# Nanobody variants against a DUF357 domain-containing protein

Target, a DUF357 domain-containing protein from the TACK group: MEADLVRRGLEELIRSIDLELAKTEVRLTAIAEKFGLSSWKELENFFKRGIDNPEIDLAWAEYCYLKDRRESLLKDRERAFQLLSRG

Starting nanobody, numbered sequentially along its chain: EVQLLESGGGLVQPGGSLRLSCAASGFTVSSSSMSWVRQAPGKGPEWVSGIIATTGKPYYARSVKGRFTISRDNSKNTLYLQMNSLRAEDTAVYYCARTLGDFGDALSFSALDYRGQGTLVTVSS

Folding the sequences together gives this model.
């Protein structure tokens, strides 16, 4: 009975994480589209070549935040899923 | 009542250093994501740096990365900006602000809550 509550809690956490991941990727895609890129996965290489200007300067900070946010969410998702699979 | 009080600005030569302080009251500084924003004469606001409430992870505008360090001291309820290798382009009034929502919204200025008068930094040879 307590195991069922924990399992349902983990499932709801995973759903919440997936929503946050989708929102994060929408924002990353918006940055990529602003600079004419077909995928946000091209942003890392784009910023390596970028010339400093105010627009790129801010977009770079936003990318760094969103990338870190996405990585953190993926790690939490993996950990929750592992707990759910073993419980 | 939420209050933010900036201090530590002044006149400094290029290459010099300053440490800005933002004393907070009415909320715990670690409970909100915080940002530094600057406004040079005749220009719009420019986001400089921010720190995430829950993780304490800092973020910087590309132009200040490696020169500026944001930090907080929870025992003094104070946010800091250590500014090194200052350039003429860093001349501005510096404001601290708390983020009222998601930290990403601070980068668009839509969720920043300003309460202080700012502190003037002048970098001049």
């Amino acid at each position: 009975m307590e195991a069922d509550l924990v399992r349902r809690g983990l499932e709801e956490l995973i759903r919440s994480i997936d929503l946050e991941l989708a929102k994060t990727e929408v924002r990353l895609t918006a940055i990529a589209e602003k600079f004419g890129l077909s995928s946000w996965k091209e942003l890392e290489n784009f910023f390596k070549r970028g010339i400093d200007n105010p627009e790129i300067d801010l977009a770079w900070a936003e990318y760094c935040y969103l990338k870190d946010r996405r990585e953190s969410l993926l790690k939490d998702r993996e950990r929750a899923f592992q707990l759910l699979s073993r419980g | 009542e939420v209050q933010l009080l900036e201090s530590g600005g002044g006149l400094v030569q290029p290459g010099g250093s300053l440490r800005l302080s933002c004393a907070a009251s009415g909320f715990t500084v670690s409970s909100s994501s915080m940002s530094w924003v600057r406004q040079a004469p005749g220009k719009g606001p420019e986001w400089v740096s921010g720190i995430i409430a829950t993780t304490g992870k800092p973020y910087y505008a590309r132009s200040v990365k490696g020169r500026f360090t944001i930090s907080r001291d929870n025992s003094k309820n104070t946010l800091y900006l250590q500014m090194n290798s200052l350039r003429a382009e860093d001349t501005a009034v510096y404001y601290c602000a708390r983020t009222l929502g998601d930290f990403g919204d601070a980068l668009s200025f839509s969720a920043l809550d300003y309460r202080g008068q700012g502190t003037l930094v002048t970098v001049s040879s």

All structures here are predicted, and every binding outcome is computed from them rather than measured.

## CDR2 and CDR3 around target Tyr65

Q: How does K57R+Y59V compare with the reference, the starting design?

A: It is predicted to bind far worse. In the reference's CDR2, Lys57 forms a salt bridge with target Asp68, while Tyr59 hydrogen-bonds to that aspartate and lies against target Cys64 and Tyr65. Arginine keeps the charge, but valine lacks the ring and hydroxyl. The model cannot place the variant reliably.

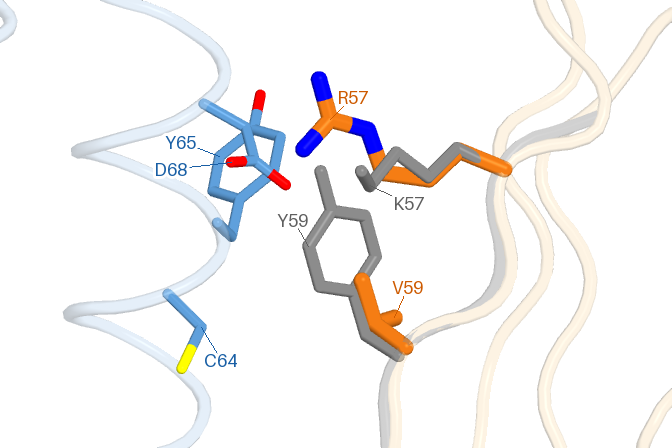
K57R+Y59V overlaid on the reference pose, with old side chains gray, new ones orange, and target Cys64, Tyr65 and Asp68 blue. Only one of the repeated predictions is pictured each time, with dashes for its possible hydrogen bonds; the text follows the consensus of the predictions, so the two can differ.

Q: What does Y59R+G104P do?

A: It brings a large predicted loss. Binder Tyr59 gives way to a flexible cation, and proline restricts the CDR3 backbone where Gly104 grazes target Arg27 and Tyr65. Either could explain the lack of a dependable pose.

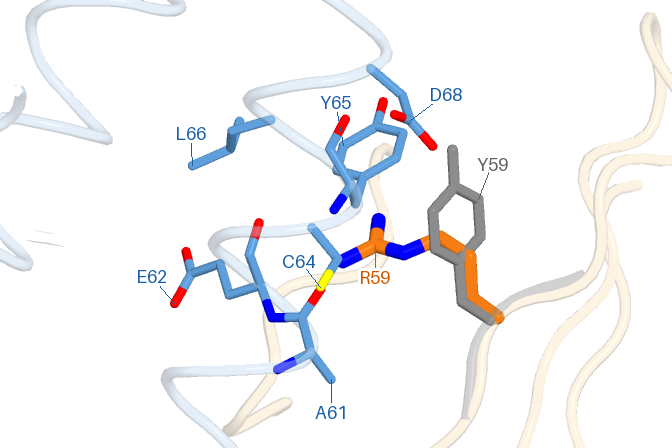
Y59R overlaid on the reference pose near target Cys64, Tyr65 and Asp68.

Q: How does D102Y+G104L fare in CDR3?

A: By the model, it is far less likely to bind. Binder Asp102 pairs with target Arg27 and hydrogen-bonds to target Tyr65. Tyrosine removes that charge while leucine adds bulk nearby, and the new contacts are uncertain.

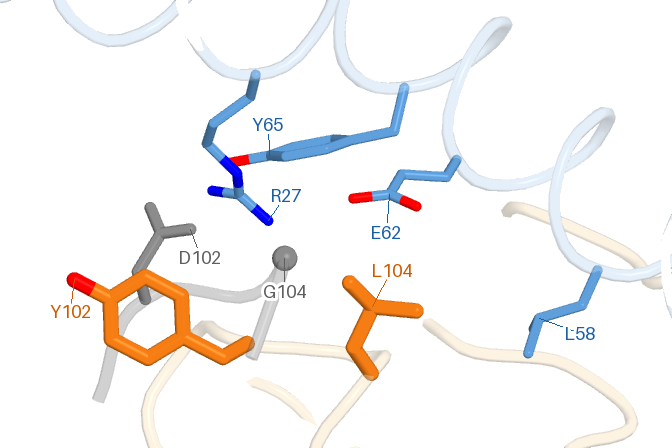
D102Y+G104L overlaid on the reference pose near target Arg27 and Tyr65.

Q: What follows from Y59P+L107I?

A: The variant is far inferior by the score. Proline removes binder Tyr59's ring and may distort its strand. Isoleucine reshapes CDR3's Leu107, which rests against target Leu58 and Glu62. No trustworthy pose emerges to separate these effects.

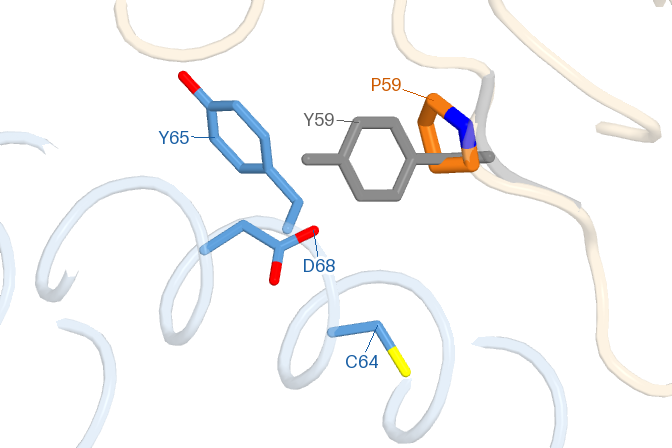
Y59P overlaid on the reference pose beside target Cys64, Tyr65 and Asp68.

Q: Does G104R+L107H help or hurt?

A: Predicted binding is much worse, and the placement is unreliable. Arginine at binder position 104 may repel target Arg27, while histidine at 107 offers a more polar partner to target Leu58.

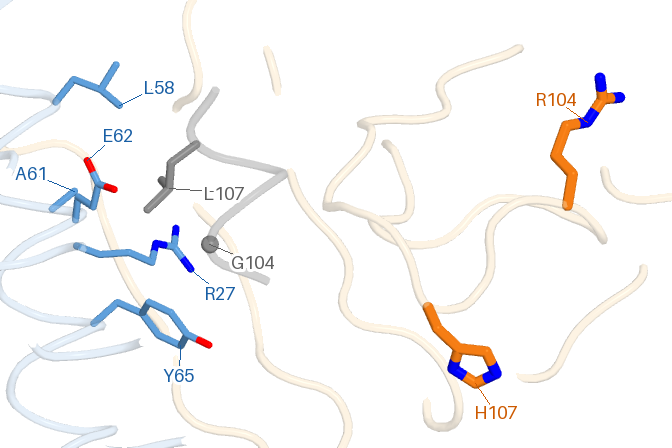
G104R+L107H overlaid on the reference pose near target Arg27, Leu58 and Glu62.

Q: What is the effect of K57G+Y59I+D105N?

A: A large predicted loss results. Both CDR2 side chains that bond to target Asp68 disappear, as does the charge on binder Asp105, which brushes target Arg27. Lost polar pairing is a plausible cause, though the model settles on no clear arrangement.

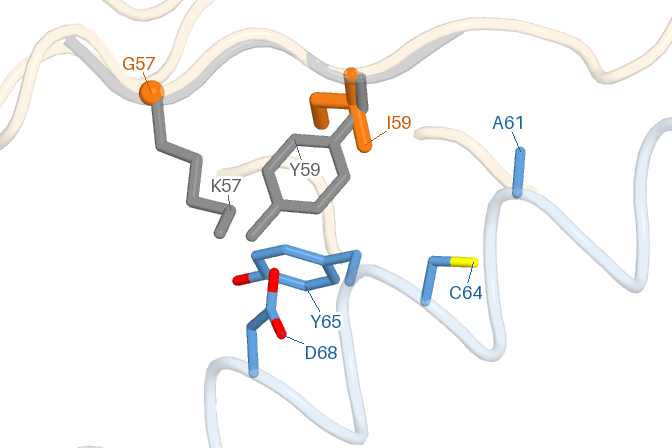
K57G+Y59I overlaid on the reference pose beside target Cys64, Tyr65 and Asp68.

Q: How does G104Y+L107F compare?

A: It is predicted to bind better and becomes the reference. Where glycine hardly reached the target, binder Tyr104 lies against target Thr24, Arg27, Tyr65 and Leu66, its backbone hydrogen-bonding to Arg27. Binder Phe107 keeps leucine's partners and adds target Ala61 and Tyr65. Framework Arg62 also gains a backbone-to-backbone hydrogen bond with target Asp57. The rings probably cover these helices more fully, but neither earns the credit alone.

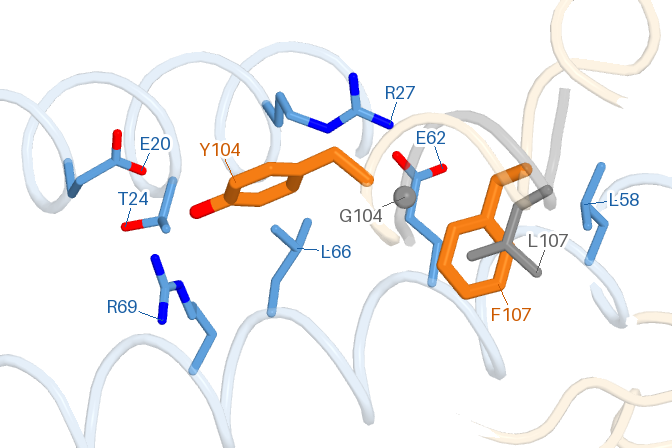
G104Y+L107F with target Thr24, Arg27, Leu58, Glu62 and Leu66.

## CDR3 positions 103 to 107 and their CDR2 neighbors

Q: What happens with Y104Q+F107K?

A: The model makes binding far less likely and gives no reliable pose. Flexible polar chains replace both rings. Binder Lys107 could in principle pair with target Glu62, but that apparently cannot make up for the lost packing.

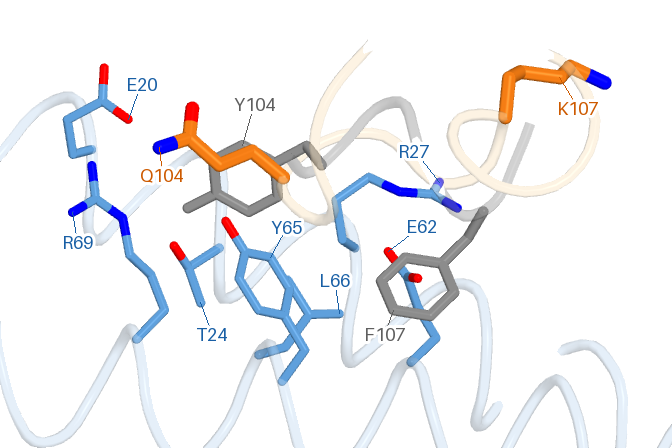
Y104Q+F107K with target Thr24, Arg27, Glu62 and Tyr65.

Q: And with Y104T+F107K?

A: This is also a large predicted loss, with uncertain placement. Threonine is probably too short to span target Thr24 and Leu66 as tyrosine does. Because this variant and the previous one share binder Lys107, neither isolates position 104.

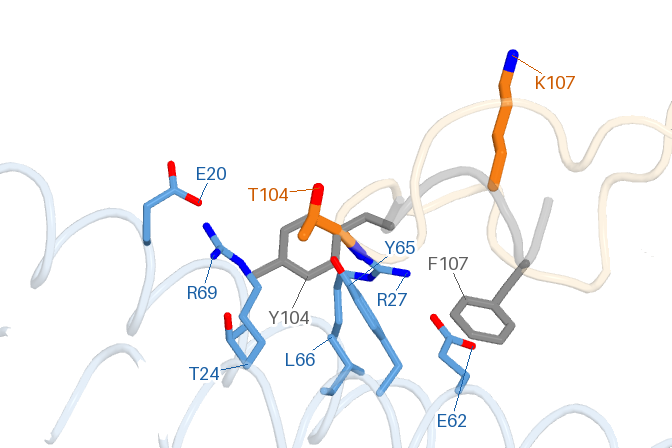
Y104T+F107K with target Thr24, Glu62, Tyr65 and Leu66.

Q: Where does K57I+F103L+Y104S stand?

A: It is inferior by the score. Binder Ile57 loses the salt bridge to target Asp68, and Leu103 loses phenylalanine's contact with target Tyr65. Binder Ser104 hydrogen-bonds to target Arg27 but gives up the ring's packing. New contacts from binder Glu46, Ser63 and Phe109, to target Pro54, Asp57 and Leu58 respectively, seem insufficient compensation.

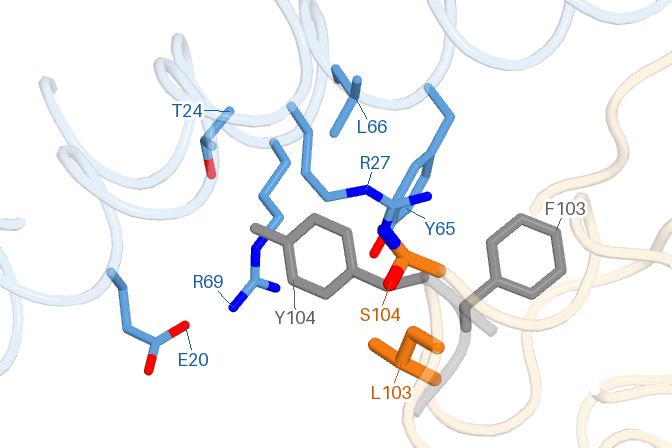
F103L+Y104S with target Thr24, Arg27, Tyr65 and Leu66.

Q: What does I52N+Y59H do in CDR2?

A: It is predicted to bind much worse. Binder Ile52 and Tyr59 both lean on target Tyr65 in the reference. More polar replacements may suit that ring poorly, although their contacts cannot be modelled with confidence.

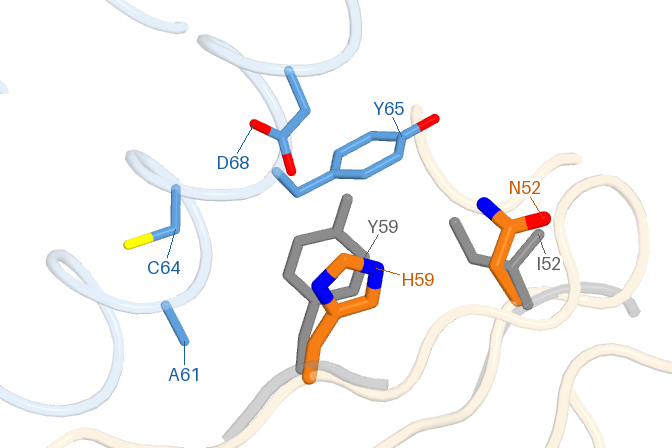
I52N+Y59H overlaid on the reference pose near target Cys64, Tyr65 and Asp68.

Q: How does F103D+Y104S fare?

A: It gives a predicted gain and is the new reference. Both new side chains only skim target Tyr65, so local contacts do not explain the result. In the framework, Glu46 meets target Pro54, Ser63 hydrogen-bonds to target Asp57, and Arg62 gains a salt bridge with target Asp52 while losing its backbone bond to Asp57. These adjustments may offset the missing rings.

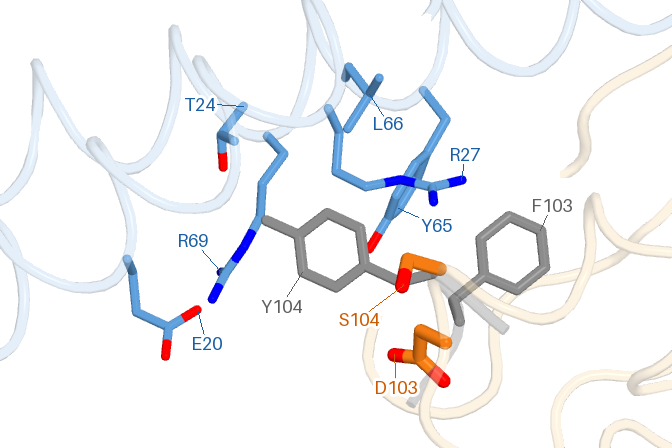
F103D+Y104S with target Arg27, Tyr65 and Arg69.

Q: What comes of I52T+K57N?

A: By the score, it is far inferior. Binder residue 52 trades its packing against target Tyr65 for a glancing contact with target Asp68. Binder Asn57 loses lysine's already faint contact with that aspartate. The nanobody shifts, breaking the links from its Arg62 and Ser63 to target Asp52 and Asp57.

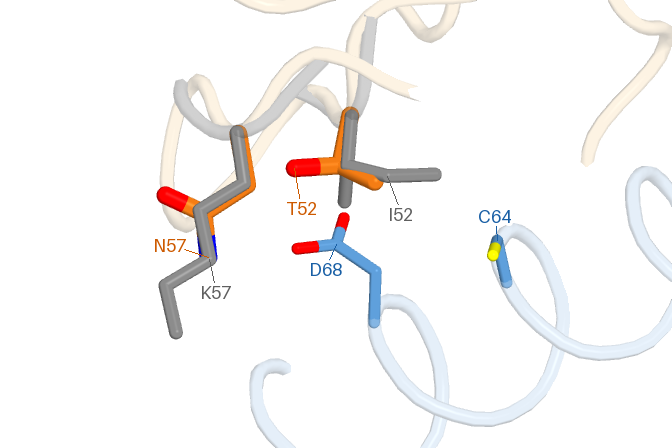
I52T+K57N near target Cys64 and Asp68, with the reference binder overlaid on the new pose.

Q: How does D103M+F107G compare?

A: It is much less likely to bind, by the model, and has no dependable pose. Binder Asp103 makes little contact, so the likelier cause is stripping the Phe107 ring from target Leu58, Ala61, Glu62 and Tyr65.

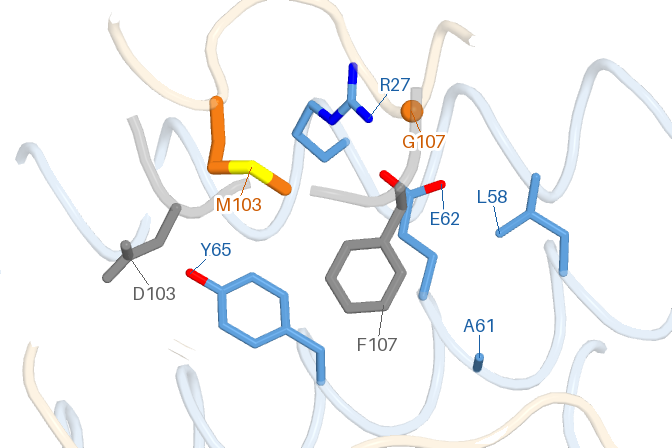
D103M+F107G overlaid on the reference pose near target Leu58, Ala61, Glu62 and Tyr65.

## The CDR loops and the adjoining framework

Q: What does S32Y+K57N+S104Y do?

A: It is superior by the score and becomes the reference. Unlike serine, binder Tyr104 hydrogen-bonds to target Glu20 and Arg69 and nestles among target Lys23, Thr24, Arg27, Tyr65 and Leu66. Binder Asp105 forms a salt bridge with target Arg27, while framework Ala61 and the Arg62 backbone engage target Asp57. Neither CDR1's Tyr32 nor CDR2's Asn57 holds a lasting contact, so Tyr104 is the likeliest contributor, though it is not isolated. Tolerance of K57N here also points toward I52T in the earlier loss.

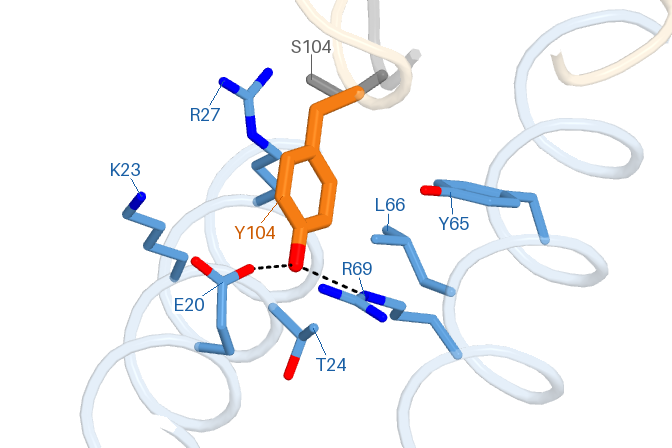
S104Y with target Glu20, Lys23, Thr24, Arg27, Tyr65, Leu66 and Arg69.

Q: Does I52V+Y59L help or hurt?

A: The predicted loss is large, with no reliable placement. Both CDR2 replacements are hydrophobic but smaller, and leucine cannot hydrogen-bond to target Asp68. Nonpolar character alone seems insufficient beside target Tyr65.

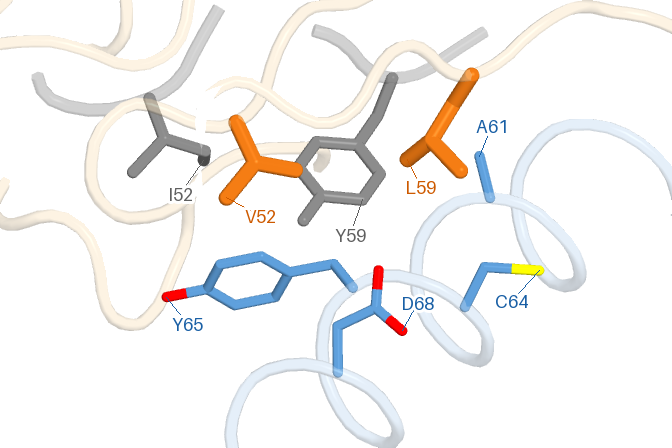
I52V+Y59L with target Ala61, Cys64, Tyr65 and Asp68.

Q: What about Y59L+F107Y?

A: It is predicted to bind far worse. In a shifted pose, binder Leu59 meets target Trp60, Ala61 and Cys64, leaving Tyr65 and Asp68. Binder Tyr107 retains only target Tyr65, perhaps because its hydroxyl fits poorly. Framework Arg62 loses its bonds to target Phe47 and Asp52 and reaches the target Gly50 backbone instead. New contacts from binder Trp47 and Ile52 do not appear to compensate.

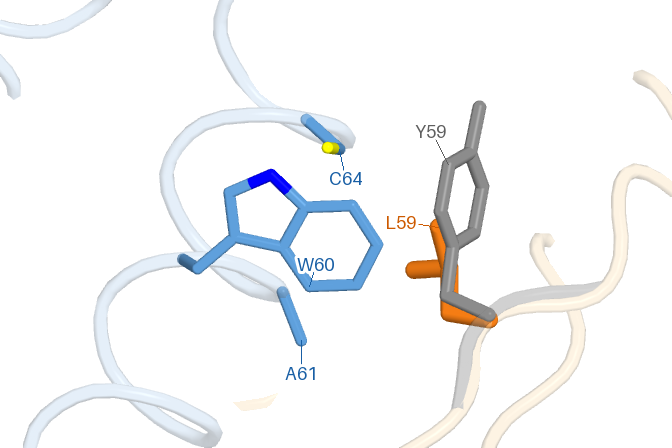
Y59L near target Trp60, Ala61 and Cys64, with the reference binder overlaid on the new pose.

## The whole interface

The best design carries S32Y+K57N+F103D+G104Y+L107F. Its interface is modelled confidently, and it is predicted to bind far better than the start.

Final nanobody: EVQLLESGGGLVQPGGSLRLSCAASGFTVSSYSMSWVRQAPGKGPEWVSGIIATTGNPYYARSVKGRFTISRDNSKNTLYLQMNSLRAEDTAVYYCARTLGDDYDAFSFSALDYRGQGTLVTVSS

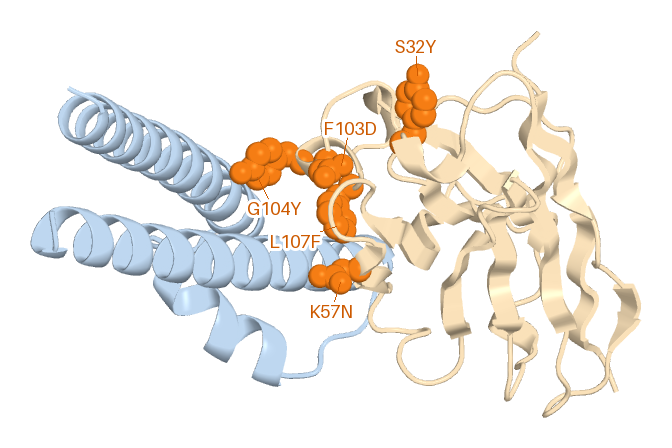
The final complex, with the target pale blue, the binder pale orange, and side chains that differ from the start as orange spheres.

The predictions favor aromatic and hydrophobic side chains around target Tyr65. Binder Ile52 supplies nonpolar bulk, Tyr59 combines a ring with a hydrogen bond to target Asp68, and Phe107 covers target Leu58, Ala61 and Glu62. At binder position 104, serine can be accommodated, but tyrosine bridges to the helix bearing target Glu20 and Thr24. Acidic binder Asp105 complements target Arg27.

The framework carries the rest of the modelled interface. Its Trp47 lies against target Leu58 and Ala61, and its Lys65 against target Trp60. Its positive Arg62 pairs with target Asp52 and Asp57, and its Ser63 hydrogen-bonds to the latter. The best design needs neither lysine at 57 nor a ring at 103.

The predictions disfavor replacing binder Tyr59, making position 52 smaller or more polar, and putting glycine or a polar or charged group at 107. Each accompanies large predicted losses, though always alongside other changes, so the individual effects remain inferences.